User: My target is a ChrR-like cupin domain-containing protein from Burkholderiales, possibly just one domain of it.

Target sequence: MINERHTVTRASPLSADGLWIPEGPGKWSRPLRFLKDGRGWVELMRLDPGTKLGLHRHTGEVHAFNLEGQRRLCTGEIVEPGDYVHESTGNVDWWEAVGDKALVVMVVVMGTVEYLGHNGEVKLRITAADRLDDYQRYCSEAGIEPQDLLER

Starting minibinder, 91 residues: MPSAEELAREVIEIIEEALKKVPESRKELKELFRLYIEKFRKVIENGDSLEDLERVAYRFLRKVVSWNKPDVSDILEEMIDKIKKVLEKIK

A model of the two together, with the target as the first chain:
């Protein structure tokens, strides 16, 4: 018996014509994998130029790889296609899609995302379970058969 | 204990008040608000549970919480706070 430890997530074009889940104004996602025991998730993010991701904290590490377009970090640094960004556990930042093309970035998010208010209070915590529920609900409403992206 | 209908009506009212304040140029945001107002109306029409209401509400919150534009950020933050306060009545 084969004891494989890999899975393949079906591809879709990276252009706007591909499969993208709306995540609010100017922002879309495409889940690639939900990690074991709710440890985190892997997704593509697509943002229109000028879309900003507001102040948030990561409770675990983030690994990000830029595929298309430009990302401006809160430090002012521009991330280009092919660049990699690592965020340490506990990182608090915001960032923005810039330039003239949509930003497409792959992110591996460990732990949870905590969006913060003006006083640093947690407004909303987003978990891997929340992301899985959002994906499954979107597929149901759109009449799309979801891929089995959950690591067991 | 409040009913899912009572809380859904409160949430709809909160979103409608926020919608009045959203600039006309923010068409995508206005459409998102209208979409979820209709989803909450369905909660009422279908006689859905408090659990169903809470699920729909948190899904809405997840779609708006990350947005960071100066012309709407205060509107969104106030709306989010009010909706969370309504959901606290479930617990």
């Amino acid at each position: 018996m084969i004891n494989e430890r890999h899975t393949v997530t079906r591809a879709s074009p990276l252009s706007a014509d591909g499969l993208w889940i709306p995540e609010g104004p100017g922002k879309w996602s495409r889940p690639l994998r939900f990690l074991k025991d709710g440890r985190g998730w892997v997704e593509l993010m697509r943002l229109d130029p000028g879309t900003k991701l507001g102040l948030h904290r990561h409770t675990g590490e983030v690994h990000a790889f830029n595929l298309e377009g430009q990302r401006r970090l809160c430090t002012g640094e521009i991330v280009e296609p092919g660049d990699y960004v690592h965020e340490s556990t506990g990182n608090v930042d915001w960032w923005e899609a810039v330039g003239d093309k949509a930003l497409v970035v792959m992110v591996v998010v460990m732990g949870t995302v905590e969006y913060l208010g003006h006083n640093g209070e947690v407004k909303l915590r987003i978990t891997a379970a929340d992301r899985l529920d959002d994906y499954q609900r979107y597929c149901s409403e759109a009449g799309i058969e979801p891929q089995d992206l959950l690591e067991r | 204990m409040p009913s899912a209908e009572e809380l859904a009506r409160e949430v709809i009212e909160i979103i409608e008040e926020a919608l009045k304040k959203v600039p006309e140029s923010r068409k995508e945001l206005k459409e998102l608000f209208r979409l979820y107002i209709e989803k909450f109306r369905k909660v009422i029409e279908n006689g859905d549970s408090l659990e169903d209401l809470e699920r729909v509400a948190y899904r809405f919150l997840r779609k708006v919480v990350s947005w960071n534009k100066p012309d709407v950020s205060d509107i969104l933050e106030e709306m989010i706070d009010k909706i969370k306060k309504v959901l606290e009545k479930i617990k």

What is the site like?

Advisor: It spans strands, loops and a helix. The target's strands present Tyr115, Leu124 and Ile126, along with Lys27, Lys52 and Lys123. Its Pro25 and Gly54 lie in loops, and its helix carries the charged Asp130, Asp134, Arg137 and Glu141. All structures and outcomes here are computed predictions, not measurements.

User: Call the best design so far the parent sequence. How does Leu61Ala, in binder helix 3, compare with it?

Advisor: It ranks far lower. Binder Leu61 rests against target Leu124, and with alanine there is no reliably predicted complex. Cutting the side chain to a methyl group probably removes hydrophobic support, either for the interface or for the binder's own fold.

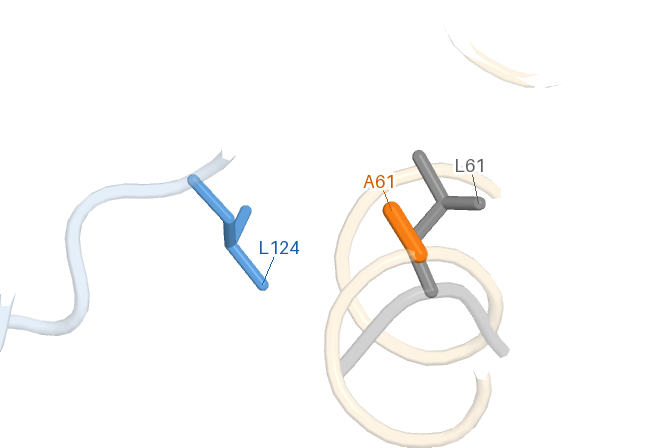
Leu61Ala beside target Leu124, with the old side chain gray, the new one orange and the target blue. Here and below, any dashes link polar atoms that lie close in one sampled model; the text follows the consensus of the predictions, so the two can differ.

User: What about Lys39Gln/Val65Ala, in helices 2 and 3?

Advisor: The pair underperforms in silico. Binder Lys39 forms a salt bridge with target Glu141, which neutral glutamine only grazes. Ala65 still meets target Tyr115 and Leu124, but offers less surface than valine. Either change could be responsible.

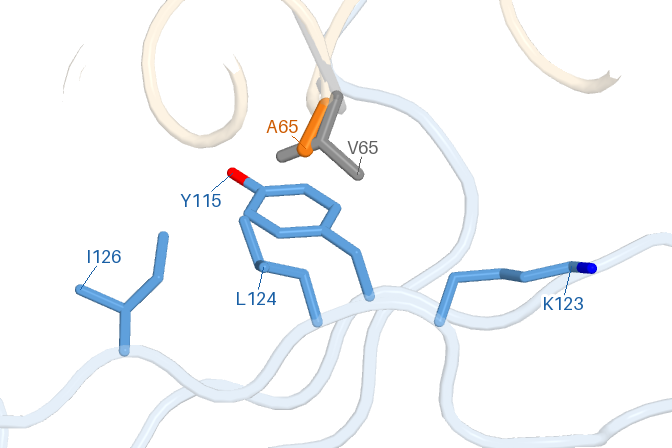
Val65Ala with target Tyr115, Lys123, Leu124 and Ile126.

User: And Leu32Tyr/Asp52Glu, in the same two helices?

Advisor: This trial ranks higher and becomes the parent sequence. Neither original residue has a steady target contact. Now Tyr32 lies against target Gly24, and Glu52 forms a salt bridge with target Arg137. Longer side chains plausibly close both gaps, though the credit cannot be divided.

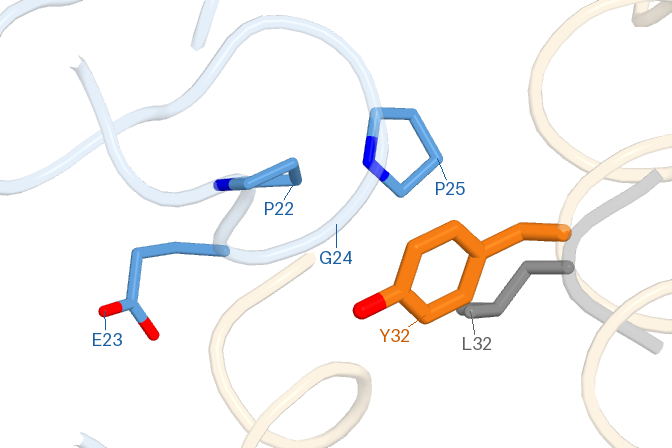
Leu32Tyr near target Pro22, Glu23, Gly24 and Pro25.

User: How does Lys69Arg do, in the loop after helix 3?

Advisor: It ranks about level, so Lys69 stays. The lysine hydrogen-bonds to the backbone of target Gly50. Arginine instead leans on target Lys52, where added packing may be offset by bringing two positive charges together.

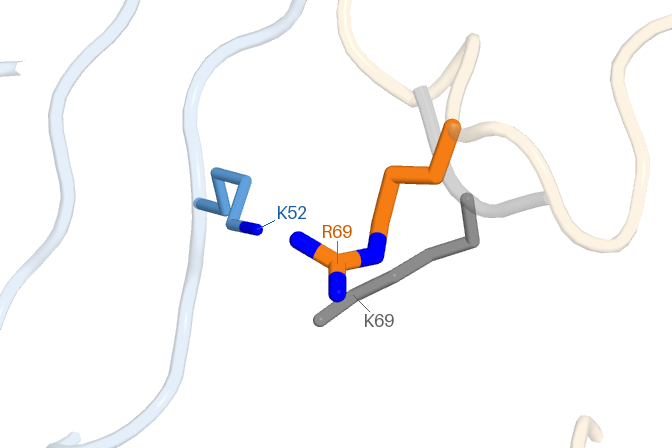
Lys69Arg beside target Lys52, with the old binder laid onto the new pose.

User: What happens with Glu52Asp/Arg62Leu, both in helix 3?

Advisor: It underperforms heavily in silico. In the parent sequence, Glu52 pairs with target Arg137, while Arg62 lies across target Leu124 and Ile126 and forms salt bridges with Asp130 and Asp134. The variant cannot be placed with confidence, so lost charge pairing is only a likely explanation.

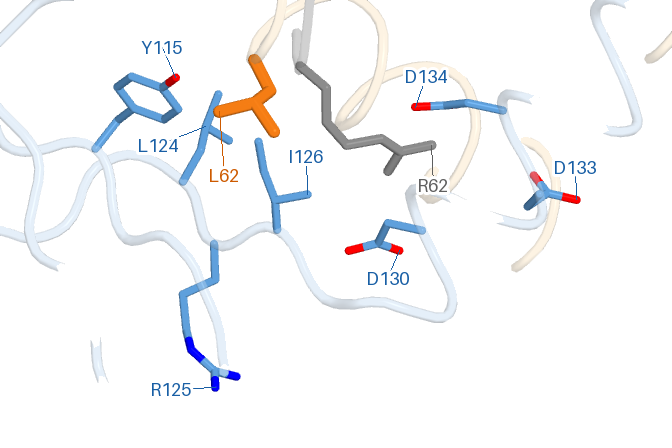
Arg62Leu with target Leu124, Ile126, Asp130 and Asp134.

User: What does Asp81Ala do in helix 4?

Advisor: The ranking hardly moves, and the change is not kept. Binder Asp81 has a salt bridge to target Lys123, whereas alanine has no steady partner. That bridge seems dispensable, as ion pairs often are when water can compete for them.

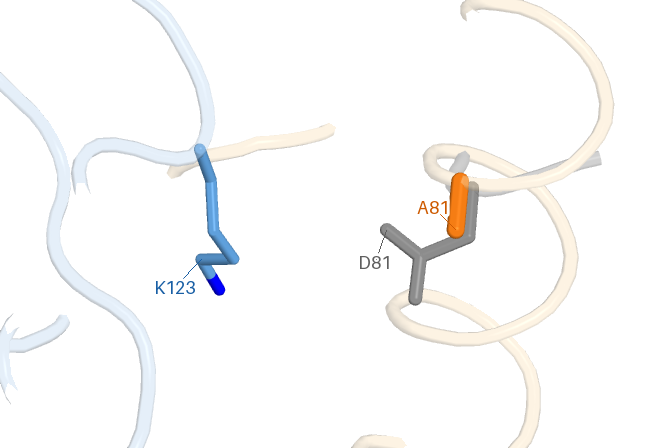
Asp81Ala beside target Lys123.

User: How about Arg62Phe/Val65Ile, in helix 3?

Advisor: That ranks far below the parent sequence, with no trustworthy pose to inspect. Phenylalanine cannot replace the arginine's salt bridges to target Asp130 and Asp134, and isoleucine adds bulk where valine meets target Tyr115 and Leu124. Both are plausible costs.

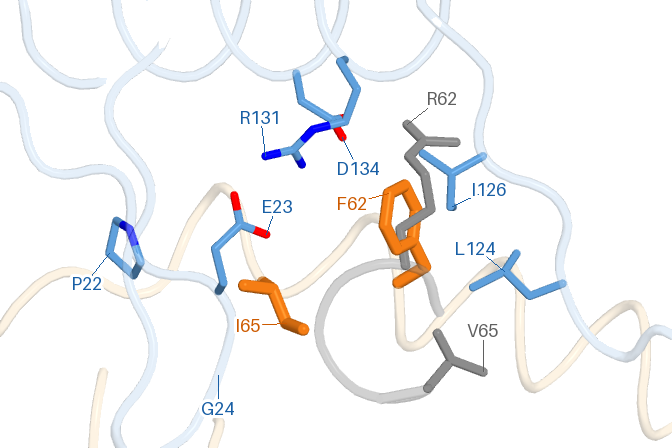
Arg62Phe/Val65Ile with target Glu23, Leu124, Ile126, Arg131 and Asp134.

User: And Arg62Leu alone?

Advisor: It too ranks far lower. Leucine keeps the packing against target Leu124 and Ile126 and touches Asp134, but both salt bridges disappear. This suggests that hydrophobic contact is not enough at binder position 62. Arginine suits this boundary between nonpolar and acidic surfaces because it has a hydrocarbon stem and a positive tip.

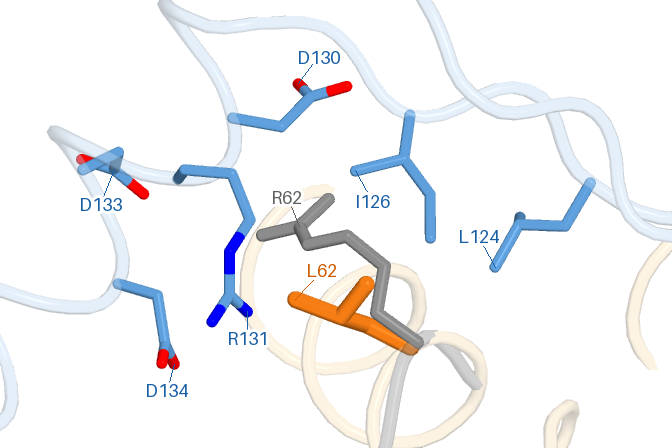
Arg62Leu among target Leu124, Ile126, Asp130, Asp133 and Asp134.

User: What about Arg59Tyr, one helical turn earlier?

Advisor: It outperforms the parent sequence in silico and is carried forward. Both side chains sit against target Asp134 and Arg137, but binder Arg59 puts its positive charge close to that of Arg137. Tyrosine keeps the contact without the charge, so relief of repulsion is a reasonable inference.

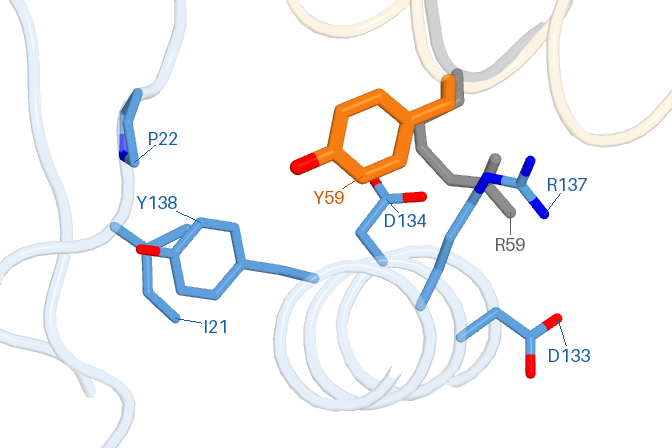
Arg59Tyr with target Asp134, Arg137 and Tyr138.

User: How does Tyr59Arg/Val65Phe compare?

Advisor: It falls far down the ranking. Arg59 returns beside target Arg137, undoing the previous change despite a salt bridge to target Asp134. Phe65 adds target Lys123 to valine's partners, Tyr115 and Leu124, but binder Ser66 loses its backbone hydrogen bond with target Gly54. The ring may displace the adjoining binder loop, although this trial does not isolate it.

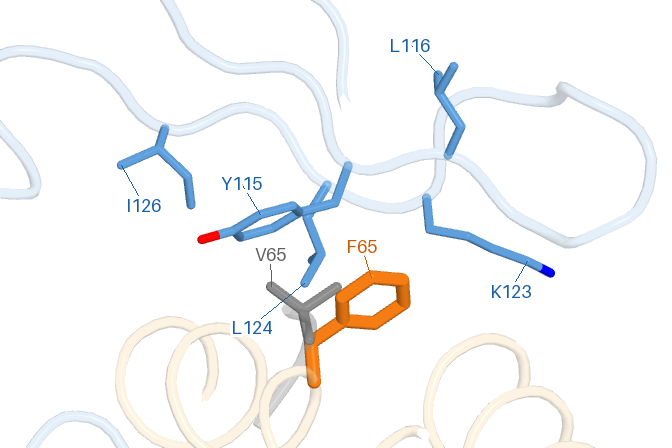
Val65Phe with target Tyr115, Lys123 and Leu124.

User: And Tyr58Glu/Val65Phe, also in helix 3?

Advisor: This pair also underperforms by a wide margin in silico. Binder Tyr58 covers target Leu124, while glutamate makes no lasting contact. Phe65 again reaches target Lys123, and binder Ser66 loses its contacts with target Lys27, Gly54 and Tyr115. The recurring loop disturbance points toward phenylalanine, though losing Tyr58 may matter too.

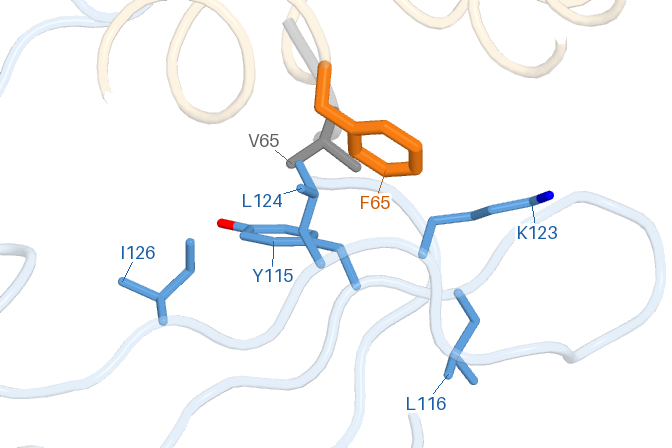
Val65Phe among target Tyr115, Leu116, Lys123, Leu124 and Ile126.

User: What comes of Val56Tyr/Asp81Thr, in helices 3 and 4?

Advisor: It ranks lower. Binder Val56 scarcely reaches target Arg137, whereas tyrosine presses against it and hydrogen-bonds to target Glu141. Thr81 gives up the salt bridge to target Lys123, but alanine loses that without evident cost. The contacts do not explain this result.

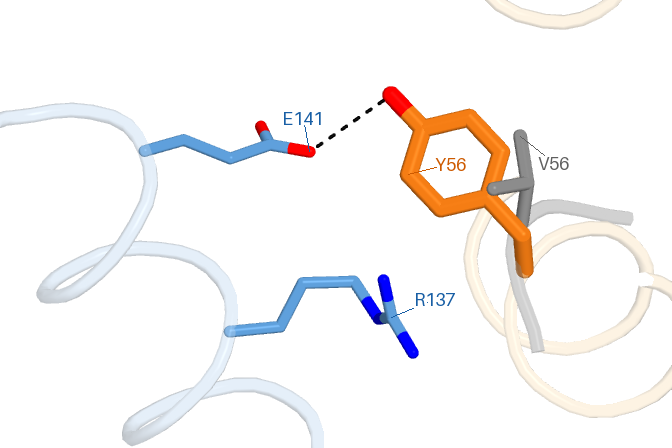
Val56Tyr beside target Arg137 and Glu141.

User: How about Ser66Thr/Lys84Arg, in the loop and helix 4?

Advisor: In silico, it underperforms the parent sequence. Thr66 keeps the backbone bond with target Gly54 and the packing against Leu53 and Tyr115, but touches target Lys27 without serine's hydrogen bond. Arg84 preserves the bond to the backbone of target Lys123 and adds packing there. Threonine's extra methyl may misalign the hydroxyl, but neither change is tested alone.

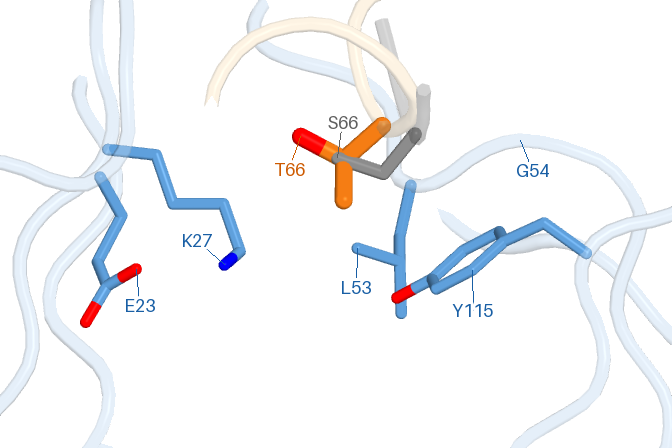
Ser66Thr with target Lys27, Leu53, Gly54 and Tyr115.

User: And Trp67Phe/Lys84Met, in those same regions?

Advisor: The result is a much lower rank. Phe67 stays against target Pro25 but lacks tryptophan's hydrogen bond to its backbone. Met84 loses lysine's bond to the backbone of target Lys123 and merely brushes Leu124. Binder Ser66 also lets go of target Lys27, so several polar losses may add up.

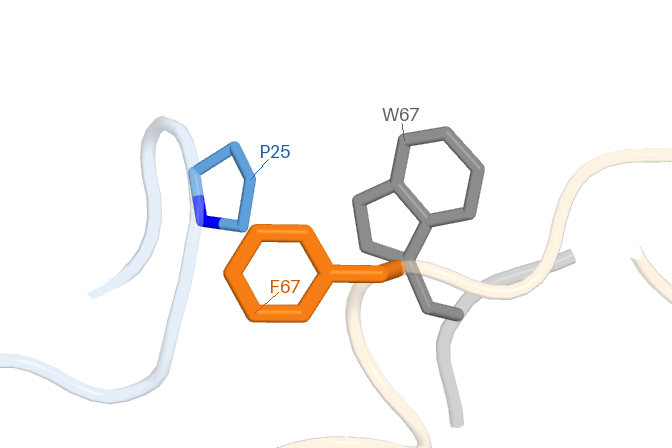
Trp67Phe beside target Pro25, with the old binder laid onto the new pose.

User: What does Trp67Tyr/Asn68Asp do in the loop?

Advisor: It ranks higher, and both changes join the parent sequence. Tyr67 rests on target Pro25 without tryptophan's hydrogen bond, so that bond appears nonessential. Asp68 keeps asparagine's contacts with target Lys52 and Gly54 and adds a salt bridge to Lys52. That charge match is an appealing explanation, but tyrosine could contribute as well.

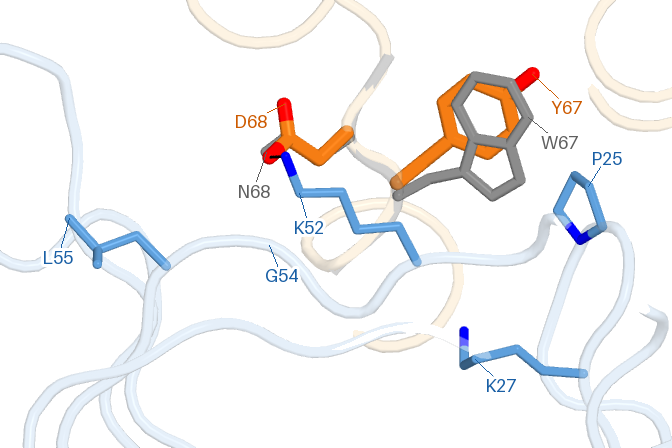
Trp67Tyr/Asn68Asp with target Pro25, Lys52 and Gly54.

User: How does Tyr59Gln fare in helix 3?

Advisor: It roughly ties, so Tyr59 remains. Glutamine only skims target Asp134 and Arg137, where tyrosine packs. Since two quite different neutral residues rank alike, avoiding a positive charge here probably matters more than supplying a ring.

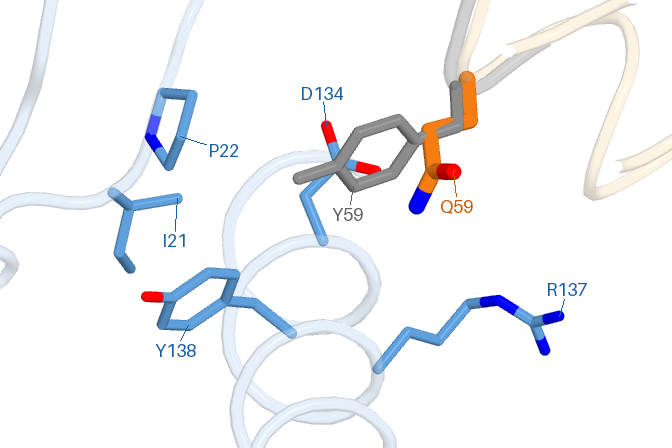
Tyr59Gln near target Asp134, Arg137 and Tyr138.

User: What about Ser66Asn in the loop?

Advisor: Asparagine underperforms serine in silico. It keeps the hydrogen bonds to target Lys27 and Gly54 and adds one to Tyr115, while binder Leu61 loses contact with target Leu124. The contacts give no clear cause, though this and the threonine trial are consistent with limited room.

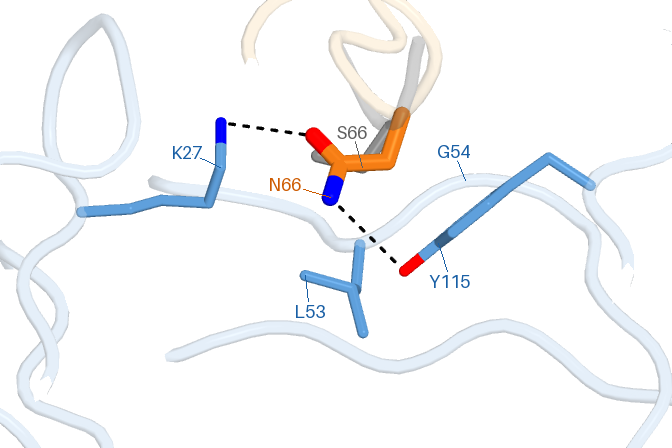
Ser66Asn with target Lys27, Leu53, Gly54 and Tyr115.

User: And Val65Met, at the end of helix 3?

Advisor: It ranks far lower. Methionine meets the same target residues as valine, namely Tyr115, Lys123 and Leu124, while binder Leu61 comes away from Leu124. That contact also disappears with Arg59Tyr, so its loss alone is a poor explanation. More plausibly, the longer side chain fits badly in a space suited to valine.

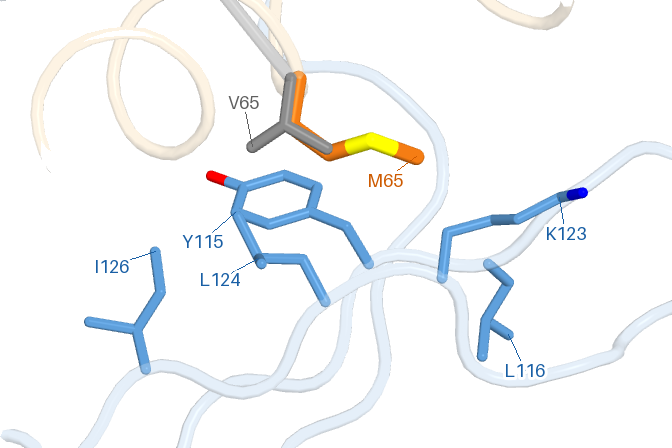
Val65Met with target Tyr115, Lys123 and Leu124.

User: Which design is best overall?

Advisor: The one carrying Leu32Tyr/Asp52Glu/Arg59Tyr/Trp67Tyr/Asn68Asp. It ranks far above the start, and its interface is confidently predicted.

Final sequence: MPSAEELAREVIEIIEEALKKVPESRKELKEYFRLYIEKFRKVIENGDSLEELERVAYYFLRKVVSYDKPDVSDILEEMIDKIKKVLEKIK

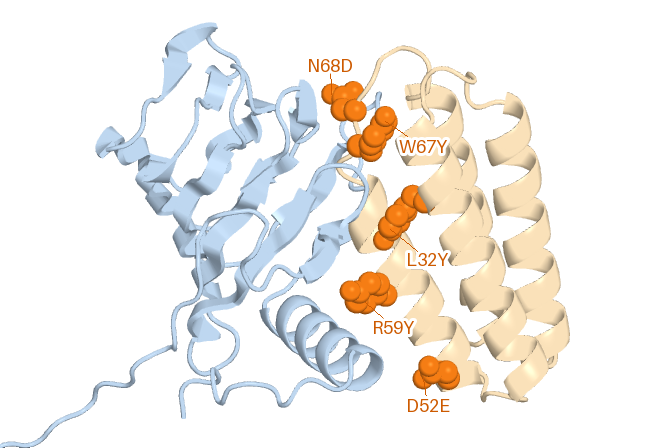
The whole final complex, with the target pale blue, the binder pale orange and side chains that differ from the start as orange spheres.

User: What does this target want from a binder?

Advisor: The predictions favor a closely fitted hydrophobic center bordered by matching charges. Single changes give the firmest evidence: binder Leu61 against target Leu124, compact Val65 against target Tyr115 and Leu124, Arg62 reaching target Asp130 and Asp134, and small Ser66 bonding to target Lys27 and Gly54. They also favor a neutral residue at binder position 59, beside target Arg137.

Paired changes give more tentative support to aromatic residues at binder positions 32 and 67 around target Gly24 and Pro25, and to acidic ones at 52 and 68 facing target Arg137 and Lys52. The same caution applies to keeping binder Tyr58 and Lys84. Binder position 69 tolerates arginine, and 81 tolerates alanine.

In the binder, the predictions disfavor trimming Leu61, removing the charge of Arg62, and enlarging Val65 or Ser66, even when the larger side chain makes additional contacts.